The target was an ATP-binding protein from Streptomyces.

Target sequence: MATHTAPEIQEMGCHDARAEVRAVVEAACRLRSGQARRFREDALLVAGELTSNAILHGGGLTRFNARIEDGSLLVQVSDRSMTAPHLVRHDPGLPGGFGWMITQRLASHVSVDIQPDGKTVTAVLALP

Starting binder sequence: SELERIIRLMRELVRVLEEFLREVRLSEDQRRIVELYIEFIKGVLRDITDMSPETRAILAQRVFGHAGYVVRKVILPNSGEFARRVLELIRRYR

Folding the sequences together gives this model.
Amino acid sequence: MATHTAPEIQEMGCHDARAEVRAVVEAACRLRSGQARRFREDALLVAGELTSNAILHGGGLTRFNARIEDGSLLVQVSDRSMTAPHLVRHDPGLPGGFGWMITQRLASHVSVDIQPDGKTVTAVLALP
Amino acid sequence: SELERIIRLMRELVRVLEEFLREVRLSEDQRRIVELYIEFIKGVLRDITDMSPETRAILAQRVFGHAGYVVRKVILPNSGEFARRVLELIRRYR
């Protein structure tokens, strides 16, 4: 049962994170519904982006949590980097990083909390 | 089909990366990066068949985009031969 207060995860990989998101989404949504299927795909894309960034660019995935809260899926990913993703919207042109752009387009809200030992990125996806 | 092509390239990428881990000495941090990247690819392989064509294309682009980063950060500094093999897979993808 992948709800409630997920324990802090030491050494969790992308595989376990994607499995956790799938379980949480399937428990919250009816399988086989067209809207629920699209939401599941979006949630897995966002989880994949957050975890791969933590692993490849953030010095390792130190914490992961996925839960349903107030009609939304929250996905939280922590890593060892205190460098925020490119969240500032000051591009006079158009292009940004494709992976970060996907997260921002699919999530209704994205926030970053920087701590002395790293950061946590939270993505919020409204349930259909 | 395009899905079969993508899956075959991802599986070959996993095999090359696993061979790299077996044959090349790496620091603990470098080894961890490659191991976790392999697990990312395997997760995509598990899920991709059940995804829409649009989502499949996005996942493939992310896998092979990350491959370039892993080549620069870990593979090329430790083996030109493995770097060439992974770069060829990236080229075959697009």

Every gain, loss and tie reported here, like every structure, was computed rather than measured.

Trial 1 combined p.Thr55Glu and p.Tyr69Val in binder helix 3. Thr55 had hydrogen-bonded to target Glu41 and touched Leu45, while Tyr69 had rested against target Leu56 and His57, bonding to the Leu56 backbone. Following these edits, the target was predicted to be bound about as well as by the starting design, which remained the incumbent. The pose shifted, placing Glu55 against target Leu56 and Val69 against target Leu45, Ile102 and Leu106. The new contacts may have offset those lost.

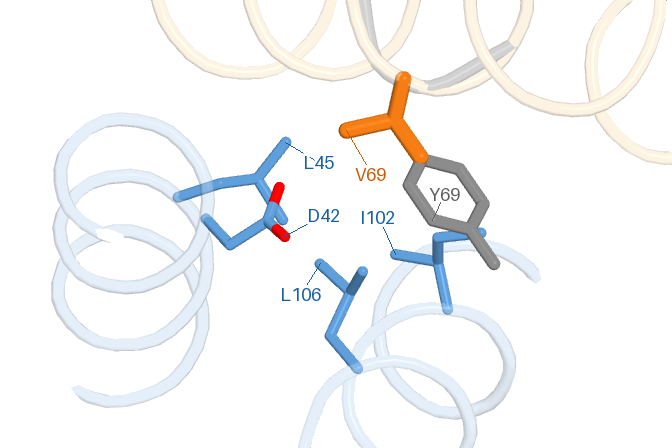
The p.Tyr69Val site, with the old binder laid onto the new pose, the old side chain gray, the new one orange, and target Asp42, Leu45, Ile102 and Leu106 blue. Throughout, dashed lines are the polar contacts of just the one model drawn; a bond that most other predictions lack is treated as absent in the text.

Trial 2 paired p.Val44Ile in helix 2 with p.Leu59Glu in helix 3. Val44 had grazed target Arg18, and Leu59 had packed against target Leu45. Checked in silico, the pair looked like an upgrade. In a shifted pose, Glu59 kept the Leu45 contact and formed a salt bridge with target Arg18, which Ile44 still only brushed, and binder Phe40 reached target Gly48. The new charge pair was a plausible cause, although neither edit was tested alone. Both were carried forward.

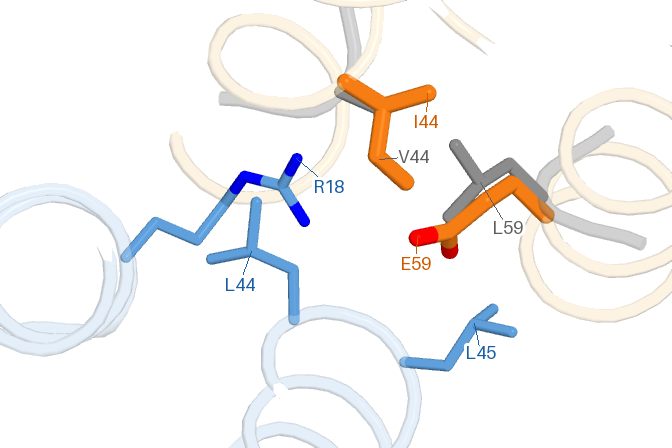
The p.Leu59Glu and p.Val44Ile edits beside target Arg18, Leu44 and Leu45.

Trial 3 introduced p.Arg46Asp in helix 2 and p.His66Thr in helix 3. Arg46 had sat near the likewise positive target Arg18, and His66 had hydrogen-bonded to target Ser52 while touching it and Leu56. This variant's predicted binding was far weaker than the incumbent's. Asp46 hydrogen-bonded to target His15, and the backbone of binder Gly43 to target Arg18, but Thr66 retained only the Leu56 contact. Threonine was perhaps too short to reach target Ser52, though the two edits' effects could not be separated.

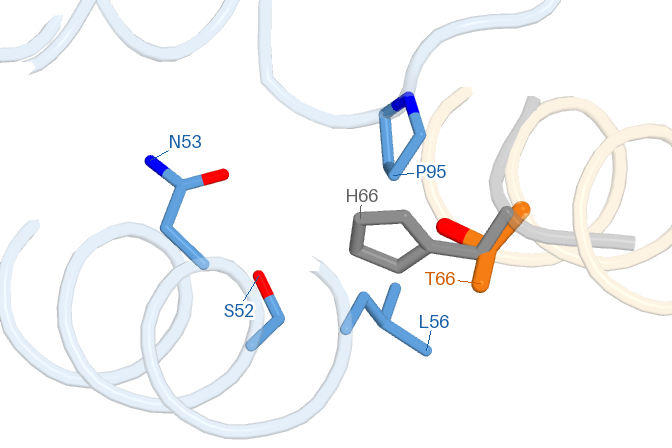
The p.His66Thr edit with target Ser52, Asn53, Leu56 and Pro95.

Trial 4 applied p.His66Gln alone, replacing the same histidine that lay against target Ser52 and Leu56. Following this edit, the target was expected to be bound better than by the incumbent, and the edit was kept. Gln66 preserved the Ser52 hydrogen bond and the Leu56 packing, while binder Arg32 came near the like charge of target Arg80. The contacts showed no obvious gain, but flexible glutamine may have made the bond with better geometry than a rigid ring.

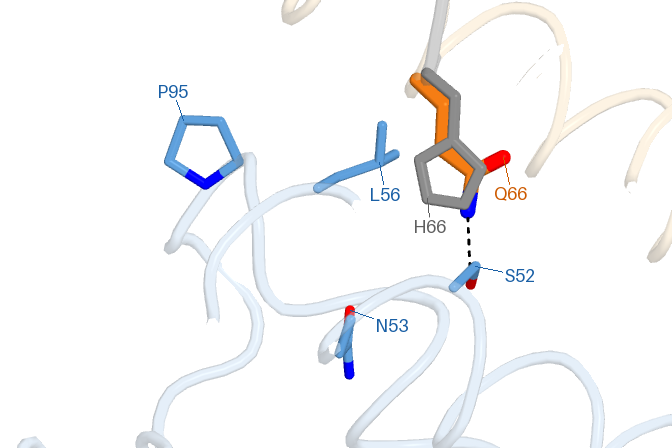
The p.His66Gln edit with target Ser52, Asn53, Leu56 and Pro95.

Trial 5 tested p.Leu36Val in helix 2, where leucine had leaned on target Ile55. In silico, the edit looked like a large downgrade. Val36 still packed against Ile55, so the contacts did not explain the loss. Valine's β-branched side chain tends to sit poorly in helices, but that was at most a tentative explanation.

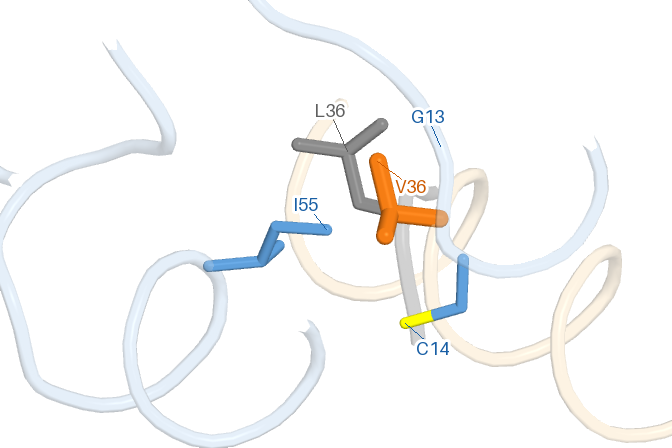
The p.Leu36Val edit beside target Gly13, Cys14 and Ile55.

Trial 6 combined p.Phe40Tyr in helix 2 with p.Tyr69Arg. Phe40 had covered target Cys14, Gly48 and Ser52, and Tyr69 had engaged target Leu56 and His57. The variant's modelled binding fell far below the incumbent's. Tyr40 lost the Cys14 contact, and Arg69 touched and hydrogen-bonded to His57 but let go of Leu56. Both edits added polarity where an aromatic ring had packed, and either could have been responsible.

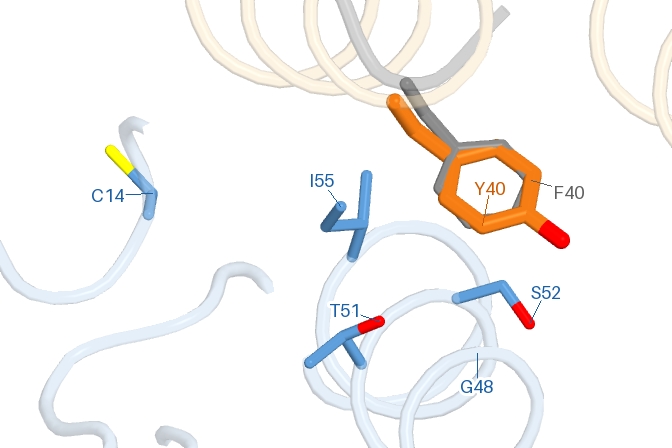
The p.Phe40Tyr edit among target Cys14, Gly48, Thr51, Ser52 and Ile55.

Trial 7 changed the same phenylalanine with p.Phe40Trp and added p.Val70Ile in helix 3, where valine had scarcely reached target Leu56. With these edits, the target was predicted to be bound much less well than by the incumbent. Trp40 exchanged target Cys14 for Arg18, which binder Ile44 now also touched, and Ile70 packed against target Leu56. Binder Gln66, however, lost its hydrogen bond to target Ser52. Extra bulk at either position may have disturbed the fit around that serine.

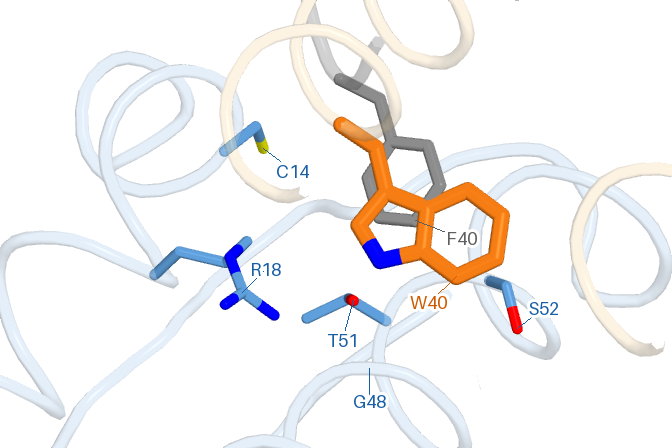
The p.Phe40Trp edit among target Cys14, Arg18, Gly48, Thr51 and Ser52.

Trial 8 tested p.Arg46Lys, replacing an arginine that made only glancing contact with target His15 in the incumbent. Checked computationally, the edit looked like a wash, and it was not retained. Lys46 had no stable target partner, and binder Arg32 was no longer close to target Arg80. Exchanging one positive residue for another at the edge of the interface probably changed little.

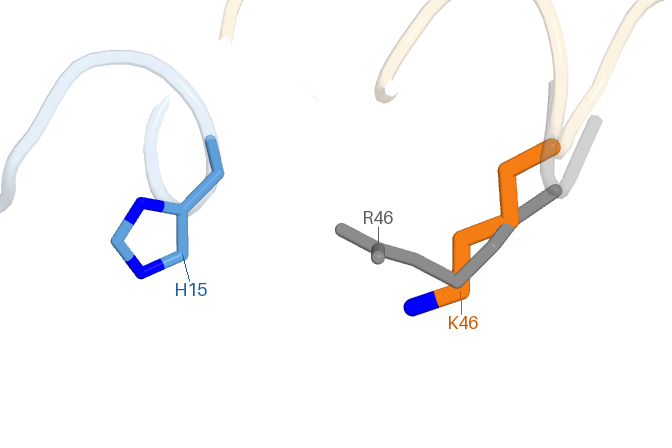
The p.Arg46Lys edit beside target His15.

Trial 9 placed p.Ser52Asp in the loop between binder helices 2 and 3, where serine had hydrogen-bonded to target Glu41 through both backbone and side chain. Computed binding for this variant was far weaker than for the incumbent. Asp52 kept the backbone bond and gained a salt bridge with target Arg37, and binder Tyr69 reached target Pro95. However, a negative charge now lay beside Glu41 in place of a hydrogen-bonding hydroxyl, which probably outweighed those gains.

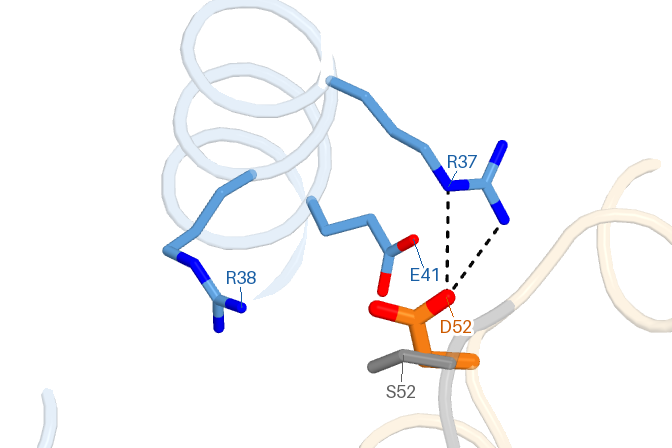
The binder's p.Ser52Asp edit with target Arg37, Arg38 and Glu41.

Trial 10 reversed two charges with p.Asp50Lys in helix 2 and p.Glu59Lys. Asp50 had skimmed target Glu41, whereas Glu59 had paired with target Arg18 and touched Leu45. Following the reversals, the target was expected to be bound far more weakly than by the incumbent. The binder adopted a different pose, with Lys50 lacking a steady partner and Lys59 just reaching target Leu56. Repulsion between Lys59 and target Arg18 could have disfavored the earlier pose, although Lys50 may have contributed.

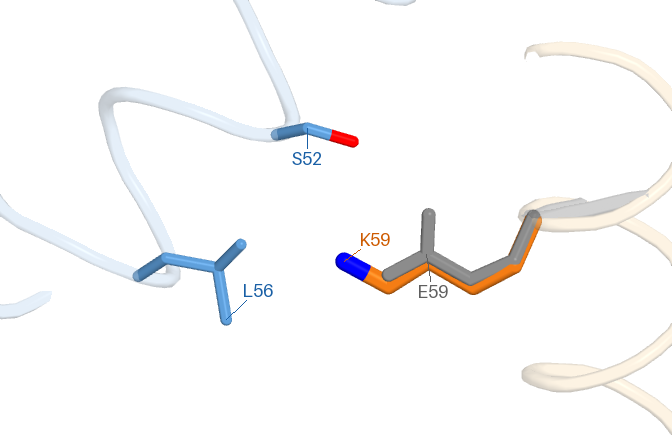
The p.Glu59Lys edit with target Ser52 and Leu56, the old binder laid onto the new pose.

Trial 11 made the single edit p.Phe40Val, removing the ring that lay across target Cys14, Gly48 and Ser52. The computational check indicated a large downgrade. Val40 kept Cys14 and Ser52 but missed Gly48. Among other changes, binder Arg62 approached the like-charged target Arg18, and binder Thr55 stopped packing against target Glu41. Valine likely filled too little of the space occupied by the flat ring.

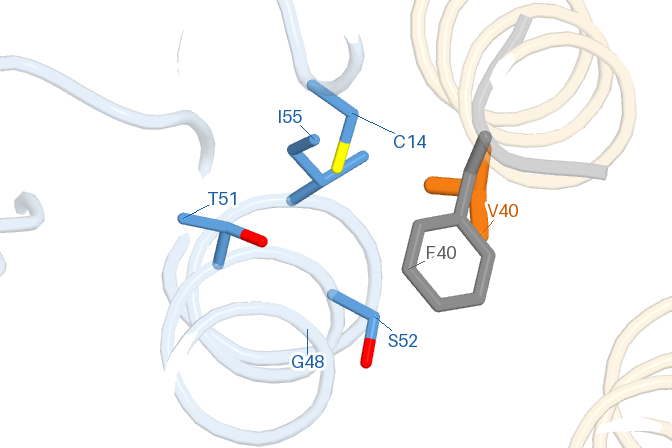
The p.Phe40Val edit among target Cys14, Gly48, Thr51, Ser52 and Ile55.

Trial 12 paired p.Ile44Tyr with p.Ile58Ala. Ile44 had lightly touched target Arg18, and Ile58, in helix 3, had nestled against target Leu45 and Ile102. The variant's predicted binding was much weaker than the incumbent's. No reliable pose emerged, so new contacts could not be assigned. Lost hydrophobic packing at position 58 and crowding at position 44 were both possible causes.

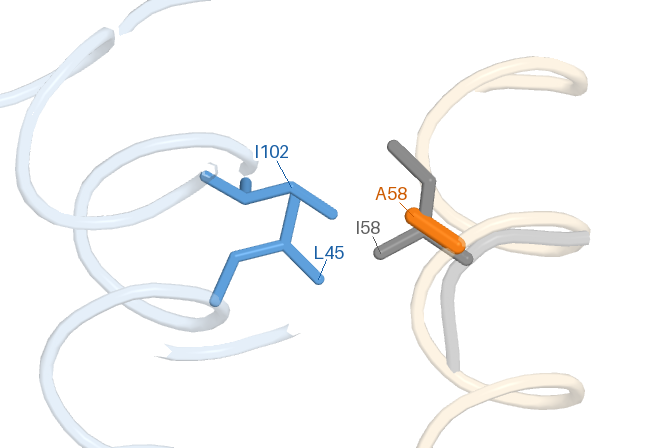
The p.Ile58Ala edit with target Leu45 and Ile102, the variant laid onto the earlier design's pose.

Trial 13 shortened two neighbors with p.Ile58Val and p.Glu59Asp. Both original residues had touched target Leu45, with Ile58 also reaching target Ile102 and Glu59 bridging to target Arg18. After these edits, the target was predicted to be bound far worse than by the incumbent. The binder could not be placed with confidence. Since both edits preserved chemical character, side-chain reach probably mattered at one or both positions.

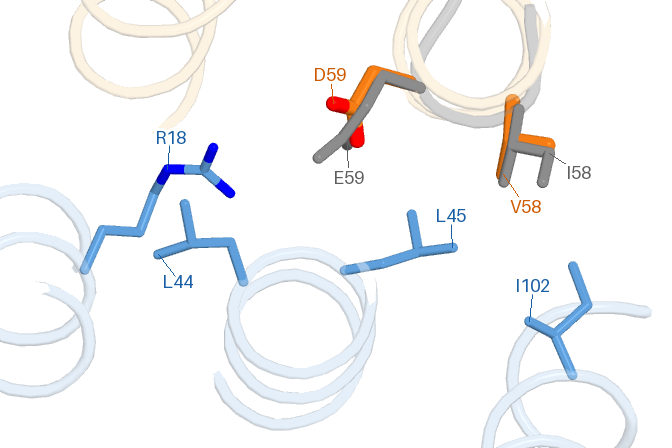
The p.Glu59Asp and p.Ile58Val edits with target Arg18, Leu44, Leu45 and Ile102.

Trial 14 tested p.Arg62Lys in helix 3. The arginine had hydrogen-bonded to the backbone of target Leu45, lain against target Gly48 and Glu49, and formed a salt bridge with Glu49. In silico, this looked like a major downgrade. Lys62 retained only the salt bridge, and binder Thr55 lost its packing against target Glu41. Charge alone was apparently insufficient without arginine's broad guanidinium group, which can pack and donate several hydrogen bonds at once.

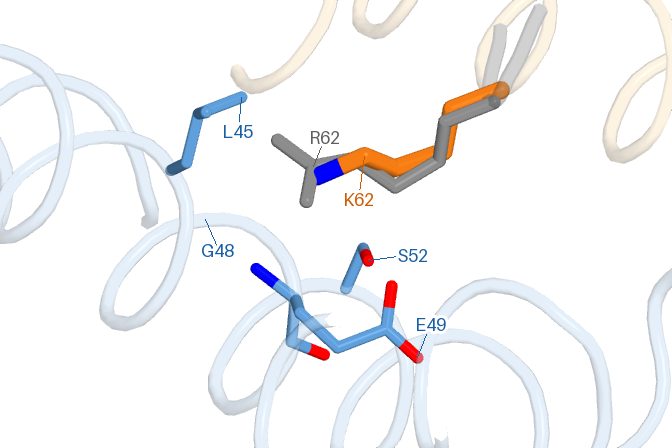
The p.Arg62Lys edit among target Leu45, Gly48, Glu49 and Ser52.

Trial 15 combined p.Asp47Met in helix 2 with p.Arg62Thr. Asp47 had formed salt bridges with target Arg18 and Arg22, and Arg62 had engaged target Leu45, Gly48 and Glu49. This variant's modelled binding was weaker than the incumbent's. In a different pose, Met47 found no lasting contact and Thr62 only grazed target Glu49 and Ser52. Removing salt bridges from both helices plausibly contributed, but neither edit was isolated.

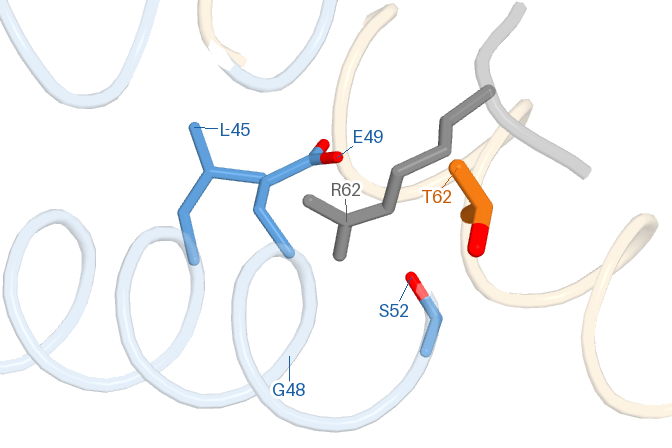
The p.Arg62Thr edit among target Leu45, Gly48, Glu49 and Ser52.

Trial 16 introduced p.Gly43Asp in helix 2, where glycine had made marginal contact with target Arg18. Following this edit, the target was expected to be bound about as well as by the incumbent, which stayed in place. Asp43 hydrogen-bonded to target His15 and formed a salt bridge with Arg18. Binder Ile58 gained target Phe98, while binder Phe40 lost target Gly48. The extra bridge may have added little because binder Asp47 and Glu59 already paired with that arginine.

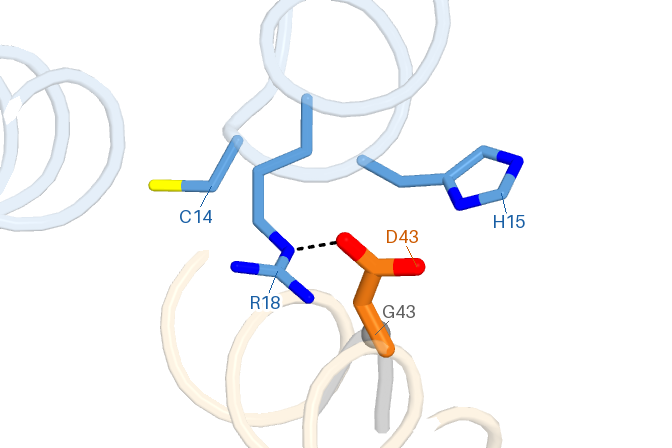
The p.Gly43Asp edit beside target Cys14, His15 and Arg18.

Trial 17 installed two aromatic residues through p.Glu59Tyr and p.Gln66Phe. Glu59 had contacted target Arg18 and Leu45, and Gln66 target Ser52 and Leu56. Checked in silico, the pair looked like a downgrade. The binder docked differently, with Tyr59 touching target Leu56 and bonding to the backbone of target Gly93, and Phe66 lying against target Leu45, Phe98 and Gly99. These contacts apparently did not make up for the original salt bridge and hydrogen bond.

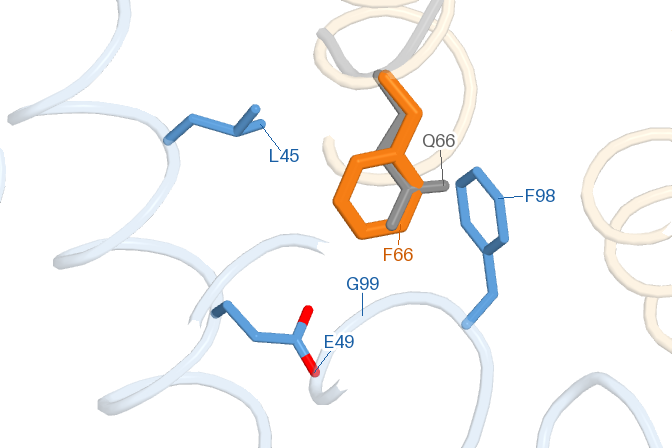
The p.Gln66Phe edit with target Leu45, Glu49, Phe98 and Gly99, the old binder laid onto the new pose.

Trial 18 combined p.Leu36Gly and p.Arg46Ala in helix 2. Leu36 had packed against target Ile55, and Arg46 had brushed target His15. The variant's predicted binding was stronger than the incumbent's, and both edits were kept. Gly36 hardly reached Ile55 and Ala46 had no steady partner, so the contacts did not account for the gain. Removing a positive charge near target Arg18 may have helped, but neither edit was tested alone. The contrast with p.Leu36Val suggested that size alone did not govern position 36.

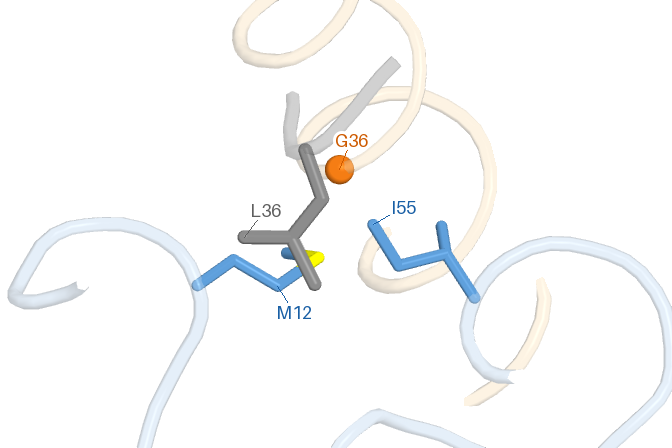
The p.Leu36Gly edit beside target Met12 and Ile55.

The best design overall carried p.Leu36Gly, p.Val44Ile, p.Arg46Ala, p.Leu59Glu and p.His66Gln. It was predicted to bind far better than the starting design, and its interface was modelled with confidence.

Final binder sequence: SELERIIRLMRELVRVLEEFLREVRLSEDQRRIVEGYIEFIKGILADITDMSPETRAIEAQRVFGQAGYVVRKVILPNSGEFARRVLELIRRYR

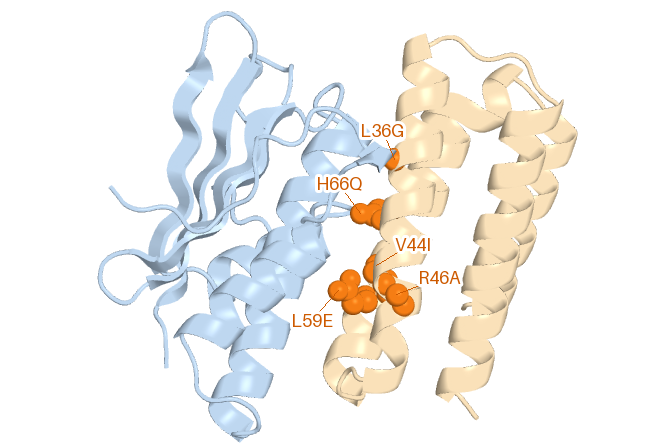
The whole final complex, with the target pale blue, the binder pale orange and the side chains that differ from the start as orange spheres.

The predictions favored a binder whose helices 2 and 3 combined close packing with matched charges. Its nonpolar contacts came from a phenylalanine at position 40 over target Gly48 and Ser52, an isoleucine at 58 against target Leu45 and Ile102, and a tyrosine at 69 on target Leu56 and His57. Acidic side chains suited the target's basic patch, with binder Asp47 pairing with Arg18 and Arg22, and binder Glu59 with Arg18. Position 62 favored arginine against target Leu45, Gly48 and Glu49, and position 66 favored glutamine bonded to target Ser52. The small hydroxyl residues Ser52 and Thr55 of the binder engaged target Glu41. Single edits supported the preferences at binder positions 40, 52, 62 and 66, whereas the others rested on paired edits and modelled contacts.

The predictions argued against an acid at binder position 52, lysine at 62, and valine at 36 or 40. Less directly, they disfavored enlarging Phe40, shortening Ile58 or Glu59, and removing the salt bridges to target Arg18. Binder position 46 appeared to need no target contact, and a further acid at 43 brought no predicted benefit.